# Substitutions in an antibody against small ubiquitin-related modifier

The target was small ubiquitin-related modifier from flowering plants (Mesangiospermae).

Target sequence: MSATQEEDKKPGEQGGAHINLKVKGQDGNEVFFRIKRSTQLKKLMNAYCDRQSVDFNSIAFLFDGRRLRAEQTPDELDMEDGDEIDAMLHQTGGGGANGLNLLCI

Starting antibody Fv, numbered sequentially along each chain: VH: EVQLVESGGGLVQPGGSLRLSCAASGFTYNYAWTHWVRQAPGKGLEWVASIFWAINDTSYADSVKGRFTISADTSKNTAYLQMNSLRAEDTAVYYCAREKFEYPLSGGAFEYWGQGTLVTVSS VL: DIQMTQSPSSLSASVGDRVTITCRASQSIGNYLAWYQQKPGKAPKLLIYSASSLASGVPSRFSGSRSGTDFTLTISSLQPEDFATYYCQQTYSDPYTFGQGTKVEIK

In silico complex, binder last:
């Protein structure tokens, strides 16, 4: 029998561990990040926006339906390996001729 | 095919400097962890440093902190290890390695390795 | 730092033997454990990731398992190409420490 209850404690010690996080856009596109549990999510958010060529202030990031703040860390939010962050465009899309402007405010 | 090629090894005197390069083809460095691992002659493997380019997240073994700097140049798809204040105990084959970025993720395991480059620190 | 204690340091075996190598972490690391094979003059090759998942292109005679902080690499039927040095590595947190290695030699 495995000792799962004792040996499967969440690895949540003082920012040493890395976890894999998935950022899912409204189009279903997924980007994966492996970051330290102590890393401020601002770094992940900036990297995501750079990859998608959008302004940082045009995207809201959600975890468990709640808006993430740039200063928060995976440790503070008790995130686990494989957790999903939703990336949502602040403004409703649809009107602009410029695709980048649709992804910005 | 994914390939990693190290270069820049050689003979250097104690206190000297070298810069190692790890050129990648078949994927980009931006969105996966890149590592340097060394192996002294006849010894085991020792992790040295890591970088995640997209967020400039770096970490170093205590034995090299303050002396070595890991960096990357996305335009050349190349990672670097700047080694300063070299000591005899830094003599090793230096490998670069990379984690798998695409699904299924490898839990931080080093999927891809270069061939290694020899650094000899000797008077 | 997380210490990885690997045993045995070396072993002698014959083709067809079942070989077991163990690795113990000094603290909980979950499934963040990799196994590598290294032949003389060559870079390490990933065999097992996440404690038990077989890496791409690795023969099915290799398997990994975990019980708490104890990890096992098993070669079910040793082949001539399997004589090498094997390393475990924890990938949980920096420094990403390796075991000292296990040399598998022909008997």
């Amino acid at each position: 029998m495995s000792a799962t209850q004792e040996e499967d404690k969440k690895p949540g010690e003082q920012g040493g561990a890395h976890i894999n996080l998935k950022v899912k856009g409204q189009d279903g596109n997924e980007v994966f990040f492996r970051i330290k549990r102590s890393t401020q999510l601002k770094k992940l958010m900036n990297a995501y926006c750079d990859r998608q060529s959008v302004d940082f202030n045009s995207i809201a990031f959600l975890f468990d339906g709640r808006r993430l703040r740039a200063e928060q860390t995976p440790d503070e939010l008790d995130m686990e390996d494989g957790d999903e962050i939703d990336a949502m465009l602040h403004q409703t899309g649809g009107g602009g001729a410029n695709g980048l402007n649709l992804l910005c405010i | 095919e994914v390939q990693l090629v190290e270069s820049g090894g050689g003979l250097v005197q104690p206190g000297g400097s070298l810069r190692l390069s790890c050129a990648a083809s078949g994927f980009t460095y931006n969105y996966a962890w890149t590592h340097w691992v060394r192996q002294a002659p006849g010894k085991g493997l020792e992790w040295v440093a890591s970088i995640f380019w997209a967020i400039n997240d770096t970490s170093y073994a205590d034995s090299v902190k303050g002396r070595f700097t890991i960096s990357a140049d996305t335009s050349k798809n190349t990672a670097y290890l700047q080694m300063n204040s070299l000591r005899a105990e830094d003599t090793a084959v230096y490998y670069c390695a990379r984690e798998k970025f695409e699904y299924p993720l490898s839990g931080g395991a080093f999927e891809y390795w270069g061939q290694g480059t020899l650094v000899t620190v000797s008077s | 730092d997380i210490q990885m204690t690997q045993s045995p340091s070396s072993l002698s075996a014959s083709v067809g033997d079942r070989v077991t190598i163990t690795c113990r972490a000094s603290q909980s690391i979950g499934n963040y454990l990799a196994w590598y094979q290294q032949k003389p003059g060559k870079a390490p090759k990933l065999l097992i990731y996440s404690a038990s998942s077989l890496a791409s292109g690795v023969p099915s005679r290799f398997s990994g398992s975990r019980s708490g902080t104890d990890f096992t690499l098993t070669i079910s039927s040793l082949q001539p190409e399997d004589f090498a040095t094997y390393y475990c590595q924890q990938t949980y947190s920096d420094p990403y420490t390796f075991g000292q290695g296990t040399k598998v030699e022909i008997k």

All structures and binding effects described here were predicted by computation, not measured in a laboratory.

## 1. VH A54G + F101D

This variant removed a methyl group in CDR-H2 and exchanged an aromatic ring for an acid in CDR-H3. The starting design, which served as the first template, had no reliable placement on the target, so the contacts of VH Ala54 and Phe101 were unknown. The variant was predicted to perform worse than the template and was dropped. Its placement was also uncertain, leaving the loss unexplained.

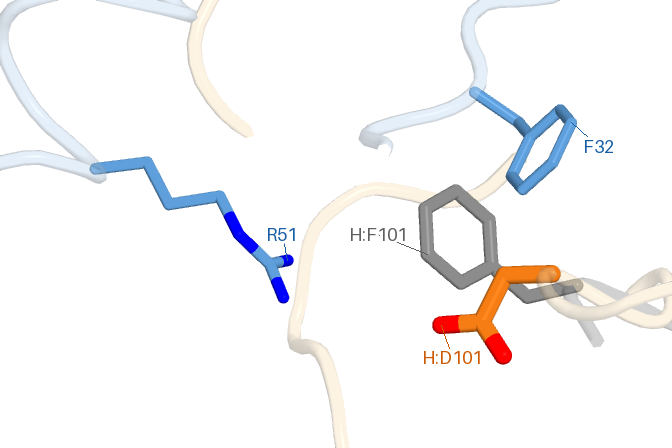
VH F101D with target Phe32 and Arg51, showing the old side chain in gray, the new one in orange and target residues in blue. The close-ups each come from a single predicted structure, whose polar contacts are dashed; only those that persist from model to model count as bonds in the text.

## 2. VH Y31F + D57Y

VH Tyr31 in CDR-H1 lost its hydroxyl, and VH Asp57 in CDR-H2 became aromatic. Neither had known partners. Compared with the template, the pair bound worse in the prediction and was discarded. No dependable binding geometry emerged to implicate either substitution.

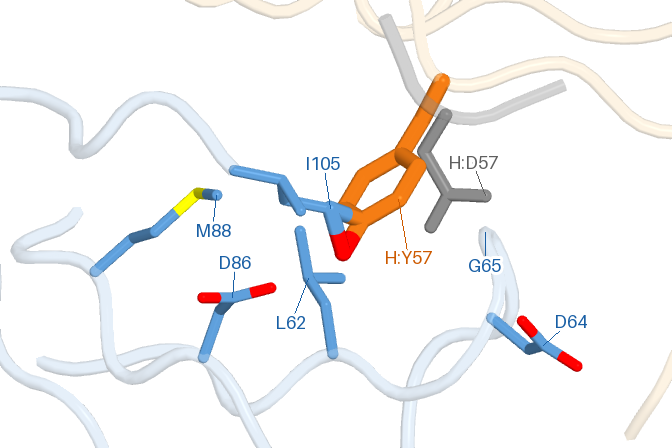
VH D57Y with target Leu62, Asp64, Asp86 and Met88, the old binder superimposed on the new pose.

## 3. VH L105I + G108K

In CDR-H3, where contacts were likewise undefined, Leu105 became its beta-branched isomer and Gly108 gained a long, positive side chain. With these substitutions, the binder was expected to bind less tightly, so the template stayed. The modelled complex was too uncertain to show why.

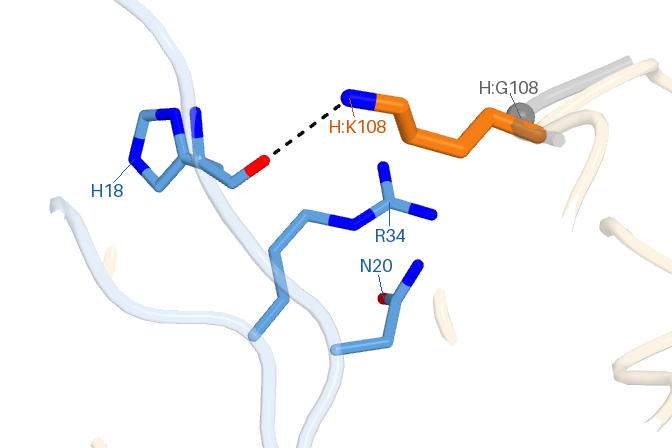
VH G108K with target His18, Asn20 and Arg34, the old binder superimposed on the new pose.

## 4. VH Y31K + D57N

VH Tyr31 and Asp57, still without assignable partners, became lysine and asparagine, making their loops more positive. Predicted binding moved downward, and neither substitution was kept. Without a trustworthy structure, the role of charge could not be judged.

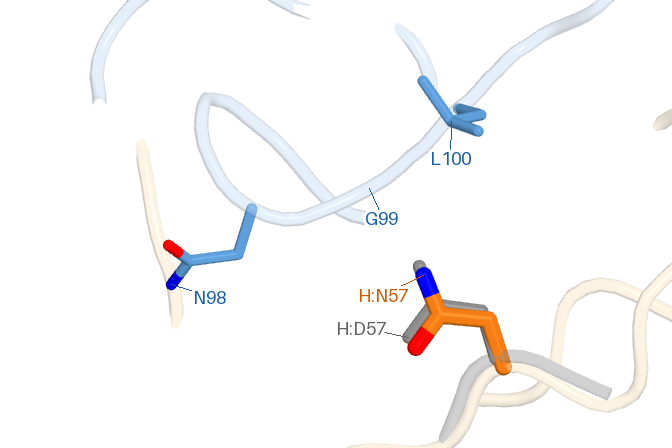
VH D57N with target Asn98, Gly99 and Leu100, the old binder overlaid on the new pose.

## 5. VH A54I + I55T

Two CDR-H2 neighbours with unknown contacts changed: Ala54 grew bulkier, while Ile55 became smaller and polar. Computed affinity was reduced, and the starting design remained the template. Again, no reliable contacts were available to explain the result.

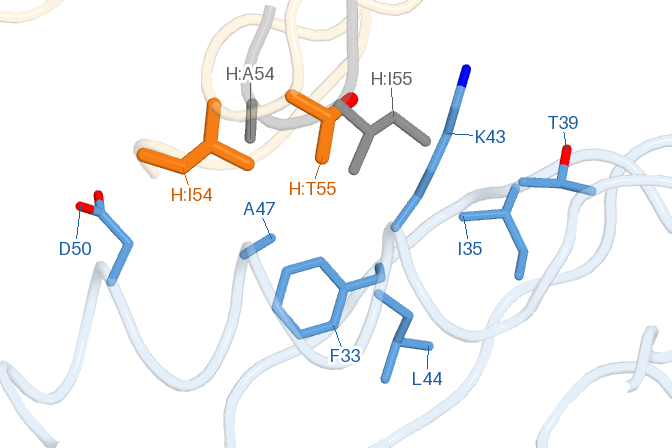
VH A54I + I55T with target Phe33, Ile35, Lys43 and Ala47.

## 6. VH Y31F + VL G30S

Phenylalanine again replaced VH Tyr31, this time alongside serine in place of Gly30 in CDR-L1. Neither old residue had established contacts. Against the target, this variant was predicted to perform better, and it became the template.

The antibody now had a credible placement. VH Phe31 lay against target Val31 and Phe33 on a strand, and Ala47 and Arg51 on the helix. This largely nonpolar patch plausibly suited a plain aromatic ring. VL Ser30 made no consistent contact, but Y31F had also been part of the weaker variant 2, so it could not take sole credit.

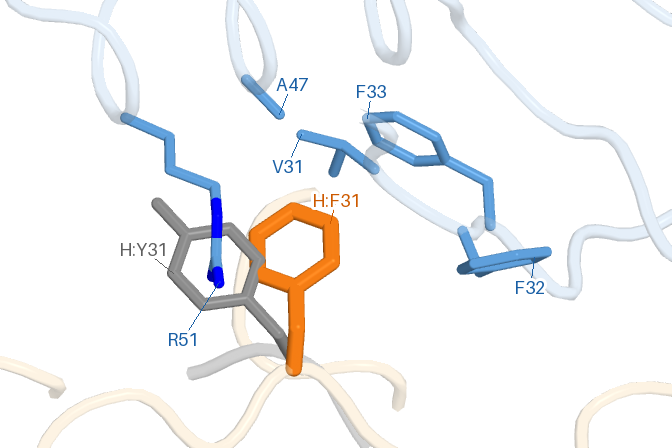
VH Y31F with target Val31, Phe33, Ala47 and Arg51.

## 7. VL Y32E + D94E

Glutamate replaced both Tyr32 in CDR-L1, which had hydrogen-bonded to target Asp81, and Asp94 in CDR-L3, which had grazed target Ala17 and His18. The pair was modelled as binding better than the template and was carried forward.

The antibody shifted. VL Glu32 hydrogen-bonded to the backbone of target Gly16, and VL Glu94 brushed target His18 and Lys36. Elsewhere, VH Asp57 gained a salt bridge to target Lys36, while VH Phe101 and Tyr103 settled against target Phe32 and Leu21, respectively. VL Thr91 lost a backbone hydrogen bond to target Arg34. Acids probably suited this basic strand, although the benefit may have come from the wider rearrangement.

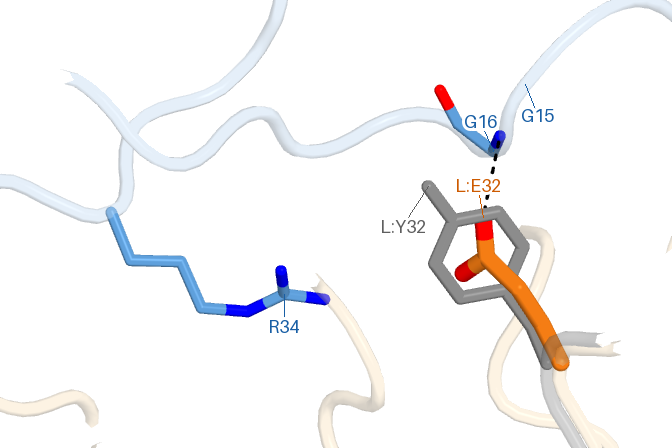
VL Y32E with target Gly15, Gly16 and Arg34, the old binder overlaid on the new pose.

## 8. VH K100H + L105F

Both substitutions put rings into CDR-H3. VH Lys100 had lacked a regular partner, while VH Leu105 had made a backbone hydrogen bond to target Asn20. With this pair, the binder was expected to bind more tightly, and it became the template.

Neither new residue held a persistent contact. As the antibody moved, VH Phe31 recovered its packing on target Ala47, and VH Tyr103 let go of target Leu21, Lys22 and Gly82. These changes did not readily explain the gain.

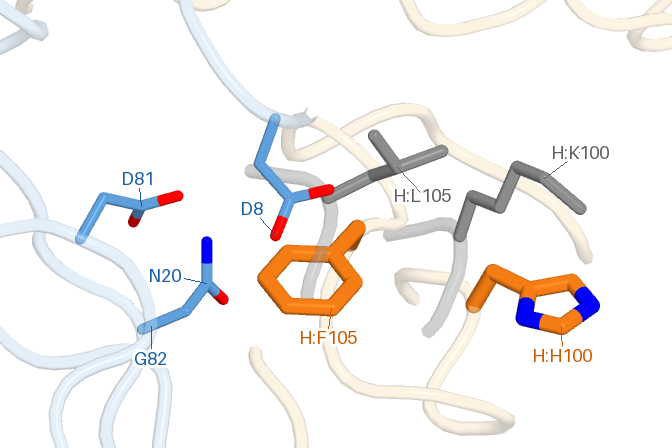
VH K100H + L105F with target Asp8, Asn20, Asp81 and Gly82.

## 9. VH G107Q + VL E94Q

Glutamine replaced Gly107 in CDR-H3, which had skimmed target Arg34, and Glu94 in CDR-L3, which had lightly touched target His18 and Lys36. Predicted binding fell sharply, and the variant was rejected.

VH Gln107 found no stable partner, and VL Gln94 kept the same faint contacts. VL Tyr92 lost its hydrogen bond to the backbone of target Gln14, although VH Asp57, Thr58 and Ser106 gained bonds to target Thr39, Lys36 and Asn20, respectively. Removing a negative charge beside target Lys36, or crowding CDR-H3, may have outweighed those additions.

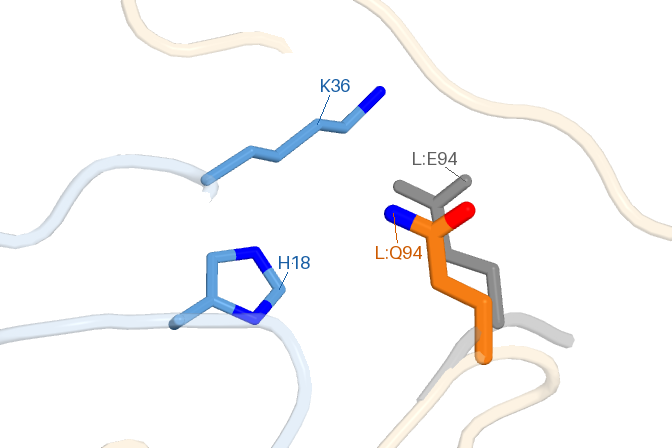
VL E94Q with target His18 and Lys36.

## 10. VH P104M + F105Y

In CDR-H3, rigid Pro104 became flexible methionine and Phe105 gained a hydroxyl. Neither had consistently touched the target. Predicted affinity was reduced, so the template was retained.

The new residues also lacked steady contacts. Packing disappeared between VH Phe52 and target Ile35, and between VL Ser30 and target Glu13, suggesting an indirect effect on the fit of other loops.

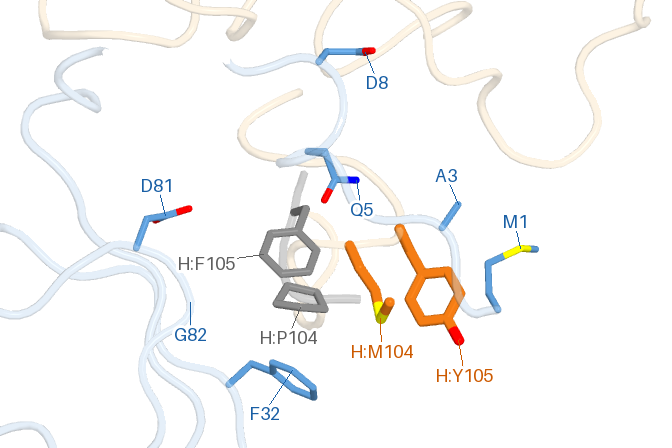
VH P104M + F105Y with target Asp8, Phe32, Asp81 and Gly82.

## 11. VH I55Y + G108R

Larger residues replaced Ile55 in CDR-H2, which had rested against Lys43 on the target helix, and Gly108 in CDR-H3, which had just reached target Arg34. The variant was predicted to perform far worse than the template and was set aside.

The antibody could no longer be placed reliably. Tyrosine may have crowded the helix, or arginine may have repelled target Arg34. Variants 3 and 5 had also fared worse with changes at these positions, though none isolated either site.

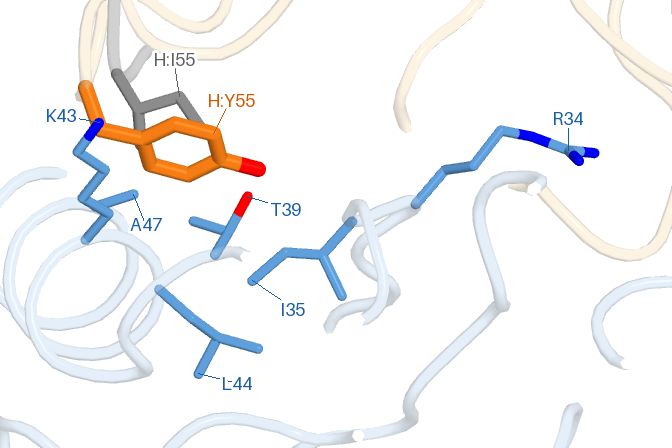
VH I55Y with target Ile35, Thr39, Lys43 and Leu44.

## 12. VH S59L + F105Y + VL Y92D + Y96L

Four residues changed together. Ser59 in CDR-H2 had hydrogen-bonded to target Lys36, while VH Phe105 had no regular partner. In CDR-L3, Tyr92 had packed against target Gly15 and Gly16 and hydrogen-bonded to the backbone of target Gln14 and Gly15, with a further main-chain bond to target Ala17. VL Tyr96 had held target His18 through packing and a hydrogen bond.

Relative to the template, the variant bound far worse in the prediction and was discarded. No dependable pose remained, probably because three interacting side chains had been replaced at once.

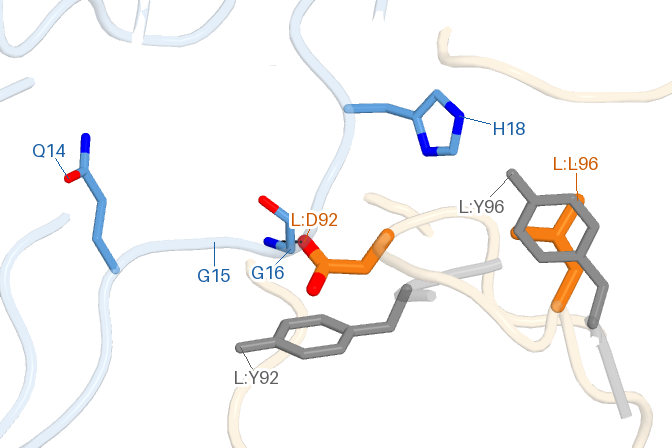
VL Y92D + Y96L with target Gln14, Gly15, Gly16 and His18.

## 13. VL E32L + Y92N

Leucine replaced VL Glu32, which in this template had bonded to the backbone of target Gly16 and formed a salt bridge with target Arg34. Asparagine replaced VL Tyr92, which had lain along the target loop from Gln14 to Ala17. The binder was expected to bind about as tightly, and the template stayed.

In a shifted pose, VL Leu32 packed against target Gln14, and VL Asn92 kept only the main-chain bond to target Ala17. The new packing may have offset the losses. Neither original side chain appeared indispensable in this combination.

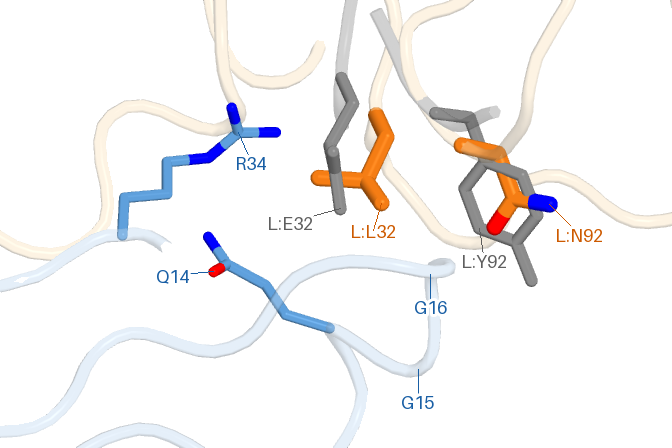
VL E32L + Y92N with target Gln14, Gly15, Gly16 and Arg34.

## 14. VH F31Y + VL Y92G

This variant restored the hydroxyl at VH Phe31, which had covered target Val31, Phe33, Ala47 and Arg51. It also removed the VL Tyr92 side chain from target Gln14 to Gly16. Computed binding went down, and the pair was dropped.

The antibody shifted, bringing VH Trp33 against target Lys36. VH Tyr31 hydrogen-bonded to target Asp50 but kept packing only on Arg51, while VL Gly92 retained just the main-chain bond to target Ala17. The hydroxyl may have drawn the ring off its nonpolar patch, though the glycine could also have contributed.

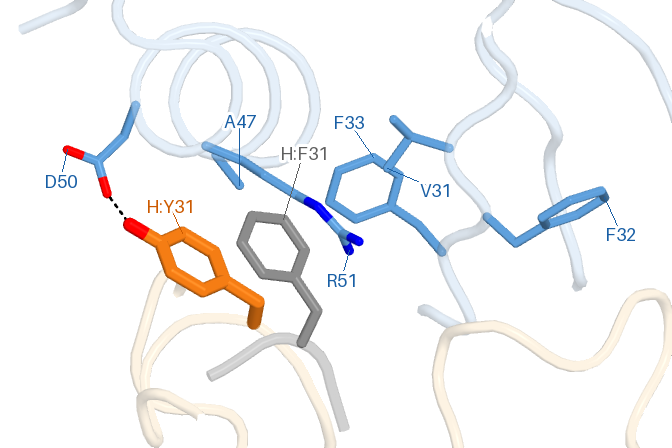
VH F31Y with target Val31, Phe33, Ala47, Asp50 and Arg51.

## 15. VL Y92E + Y96W

In CDR-L3, glutamate replaced Tyr92, the partner of target Gln14 to Ala17, and tryptophan replaced Tyr96, the partner of target His18. Modelled affinity was reduced, leaving the template unchanged.

VL Glu92 only grazed target Ala17 and His18, and VL Trp96 packed on that histidine without a hydrogen bond. The antibody moved, gaining contacts with target Ala17, Lys36 and Thr39 but losing others with Glu13, Gly16 and Ile35. A looser hold on the target's glycine-rich loop was a plausible cause.

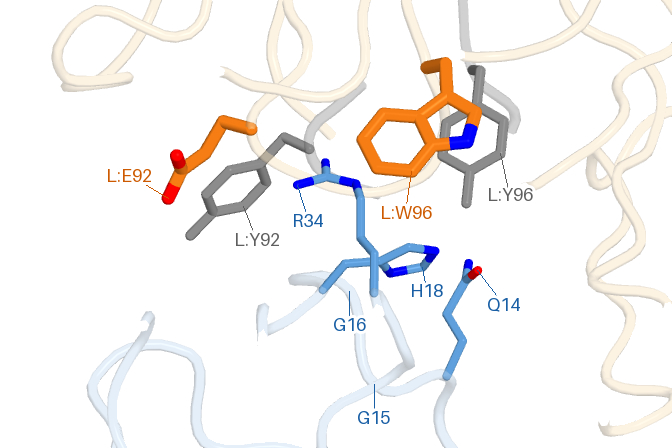
VL Y92E + Y96W with target Gln14, Gly15, Gly16, His18 and Arg34.

## 16. VH Y103G + P104G + G107T + VL P95A

In CDR-H3, Tyr103 and Pro104 became glycines and Gly107 became threonine, while Pro95 in CDR-L3 became alanine. Only VH Gly107 had made even a light regular contact, with target Arg34. The variant was predicted to perform better than the template, and all four substitutions were kept.

Both glycines brushed target Phe32, whereas VH Thr107 and VL Ala95 had no lasting partners. VH Phe105 gained packing on target Lys22, and VH Asp57 and Thr58 gained hydrogen bonds to target Thr39 and Lys36. VH Phe52 lost contact with target Ile35. The same two bonds had appeared in weaker variants, so a likelier explanation was that a more flexible CDR-H3 let Phe105 settle onto the target. No single substitution could be credited.

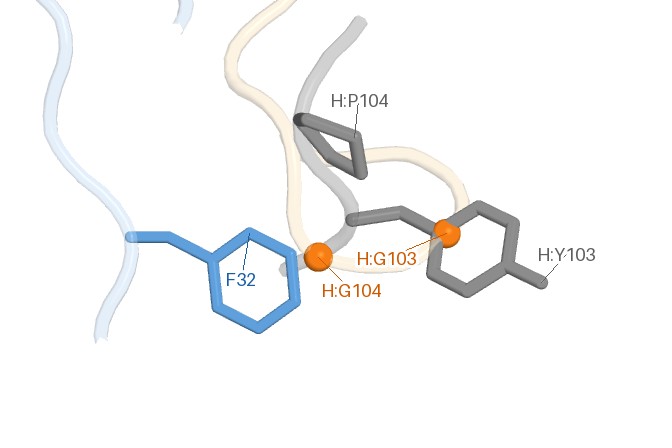
VH Y103G + P104G with target Phe32.

## The resulting design and its interface

Variant 16 was the best overall, with a confidently modelled interface and far better predicted binding than the start. It carried VH Y31F + K100H + Y103G + P104G + L105F + G107T and VL G30S + Y32E + D94E + P95A.

Final sequence: VH: EVQLVESGGGLVQPGGSLRLSCAASGFTYNFAWTHWVRQAPGKGLEWVASIFWAINDTSYADSVKGRFTISADTSKNTAYLQMNSLRAEDTAVYYCAREHFEGGFSTGAFEYWGQGTLVTVSS VL: DIQMTQSPSSLSASVGDRVTITCRASQSISNELAWYQQKPGKAPKLLIYSASSLASGVPSRFSGSRSGTDFTLTISSLQPEDFATYYCQQTYSEAYTFGQGTKVEIK

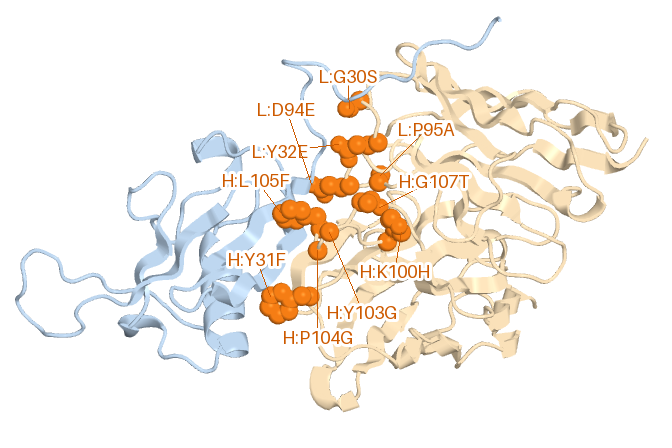
The whole final complex, with the target in pale blue, the binder in pale orange and side chains that differ from the start as orange spheres.

Because substitutions always came in groups, preferences at single positions remained inferences. The predictions favored aromatic rings on two target patches: VH Phe31 on Val31, Phe33, Ala47 and Arg51, and VH Phe105 on Asn20, Lys22, Phe32 and Gly82. VH Trp33 added packing on target His18, Arg34 and Lys36, as did aliphatic VH Ile55 on target Ile35 and Lys43.

They also favored complementary charges. VH Glu99 paired with target Arg34, VH Asp57 and VL Glu94 with target Lys36, and VL framework Arg66 with target Glu13. The target's glycine-rich loop took backbone hydrogen bonds from VL Glu32 and Tyr92, although leucine and asparagine together were tolerated there. VL Tyr96 offered a ring to target His18 and a hydrogen bond to target Arg34.

The predictions disfavored combinations that put a hydroxyl on the ring at VH 31 or 105, placed a long positive side chain at VH 108, removed the acid at VH 57 or VL 94, or replaced VH Ile55 or VL Tyr96. Overall, they favored nonpolar rings against the target's strands and helix, acids beside its basic strand, and a flexible CDR-H3 tip.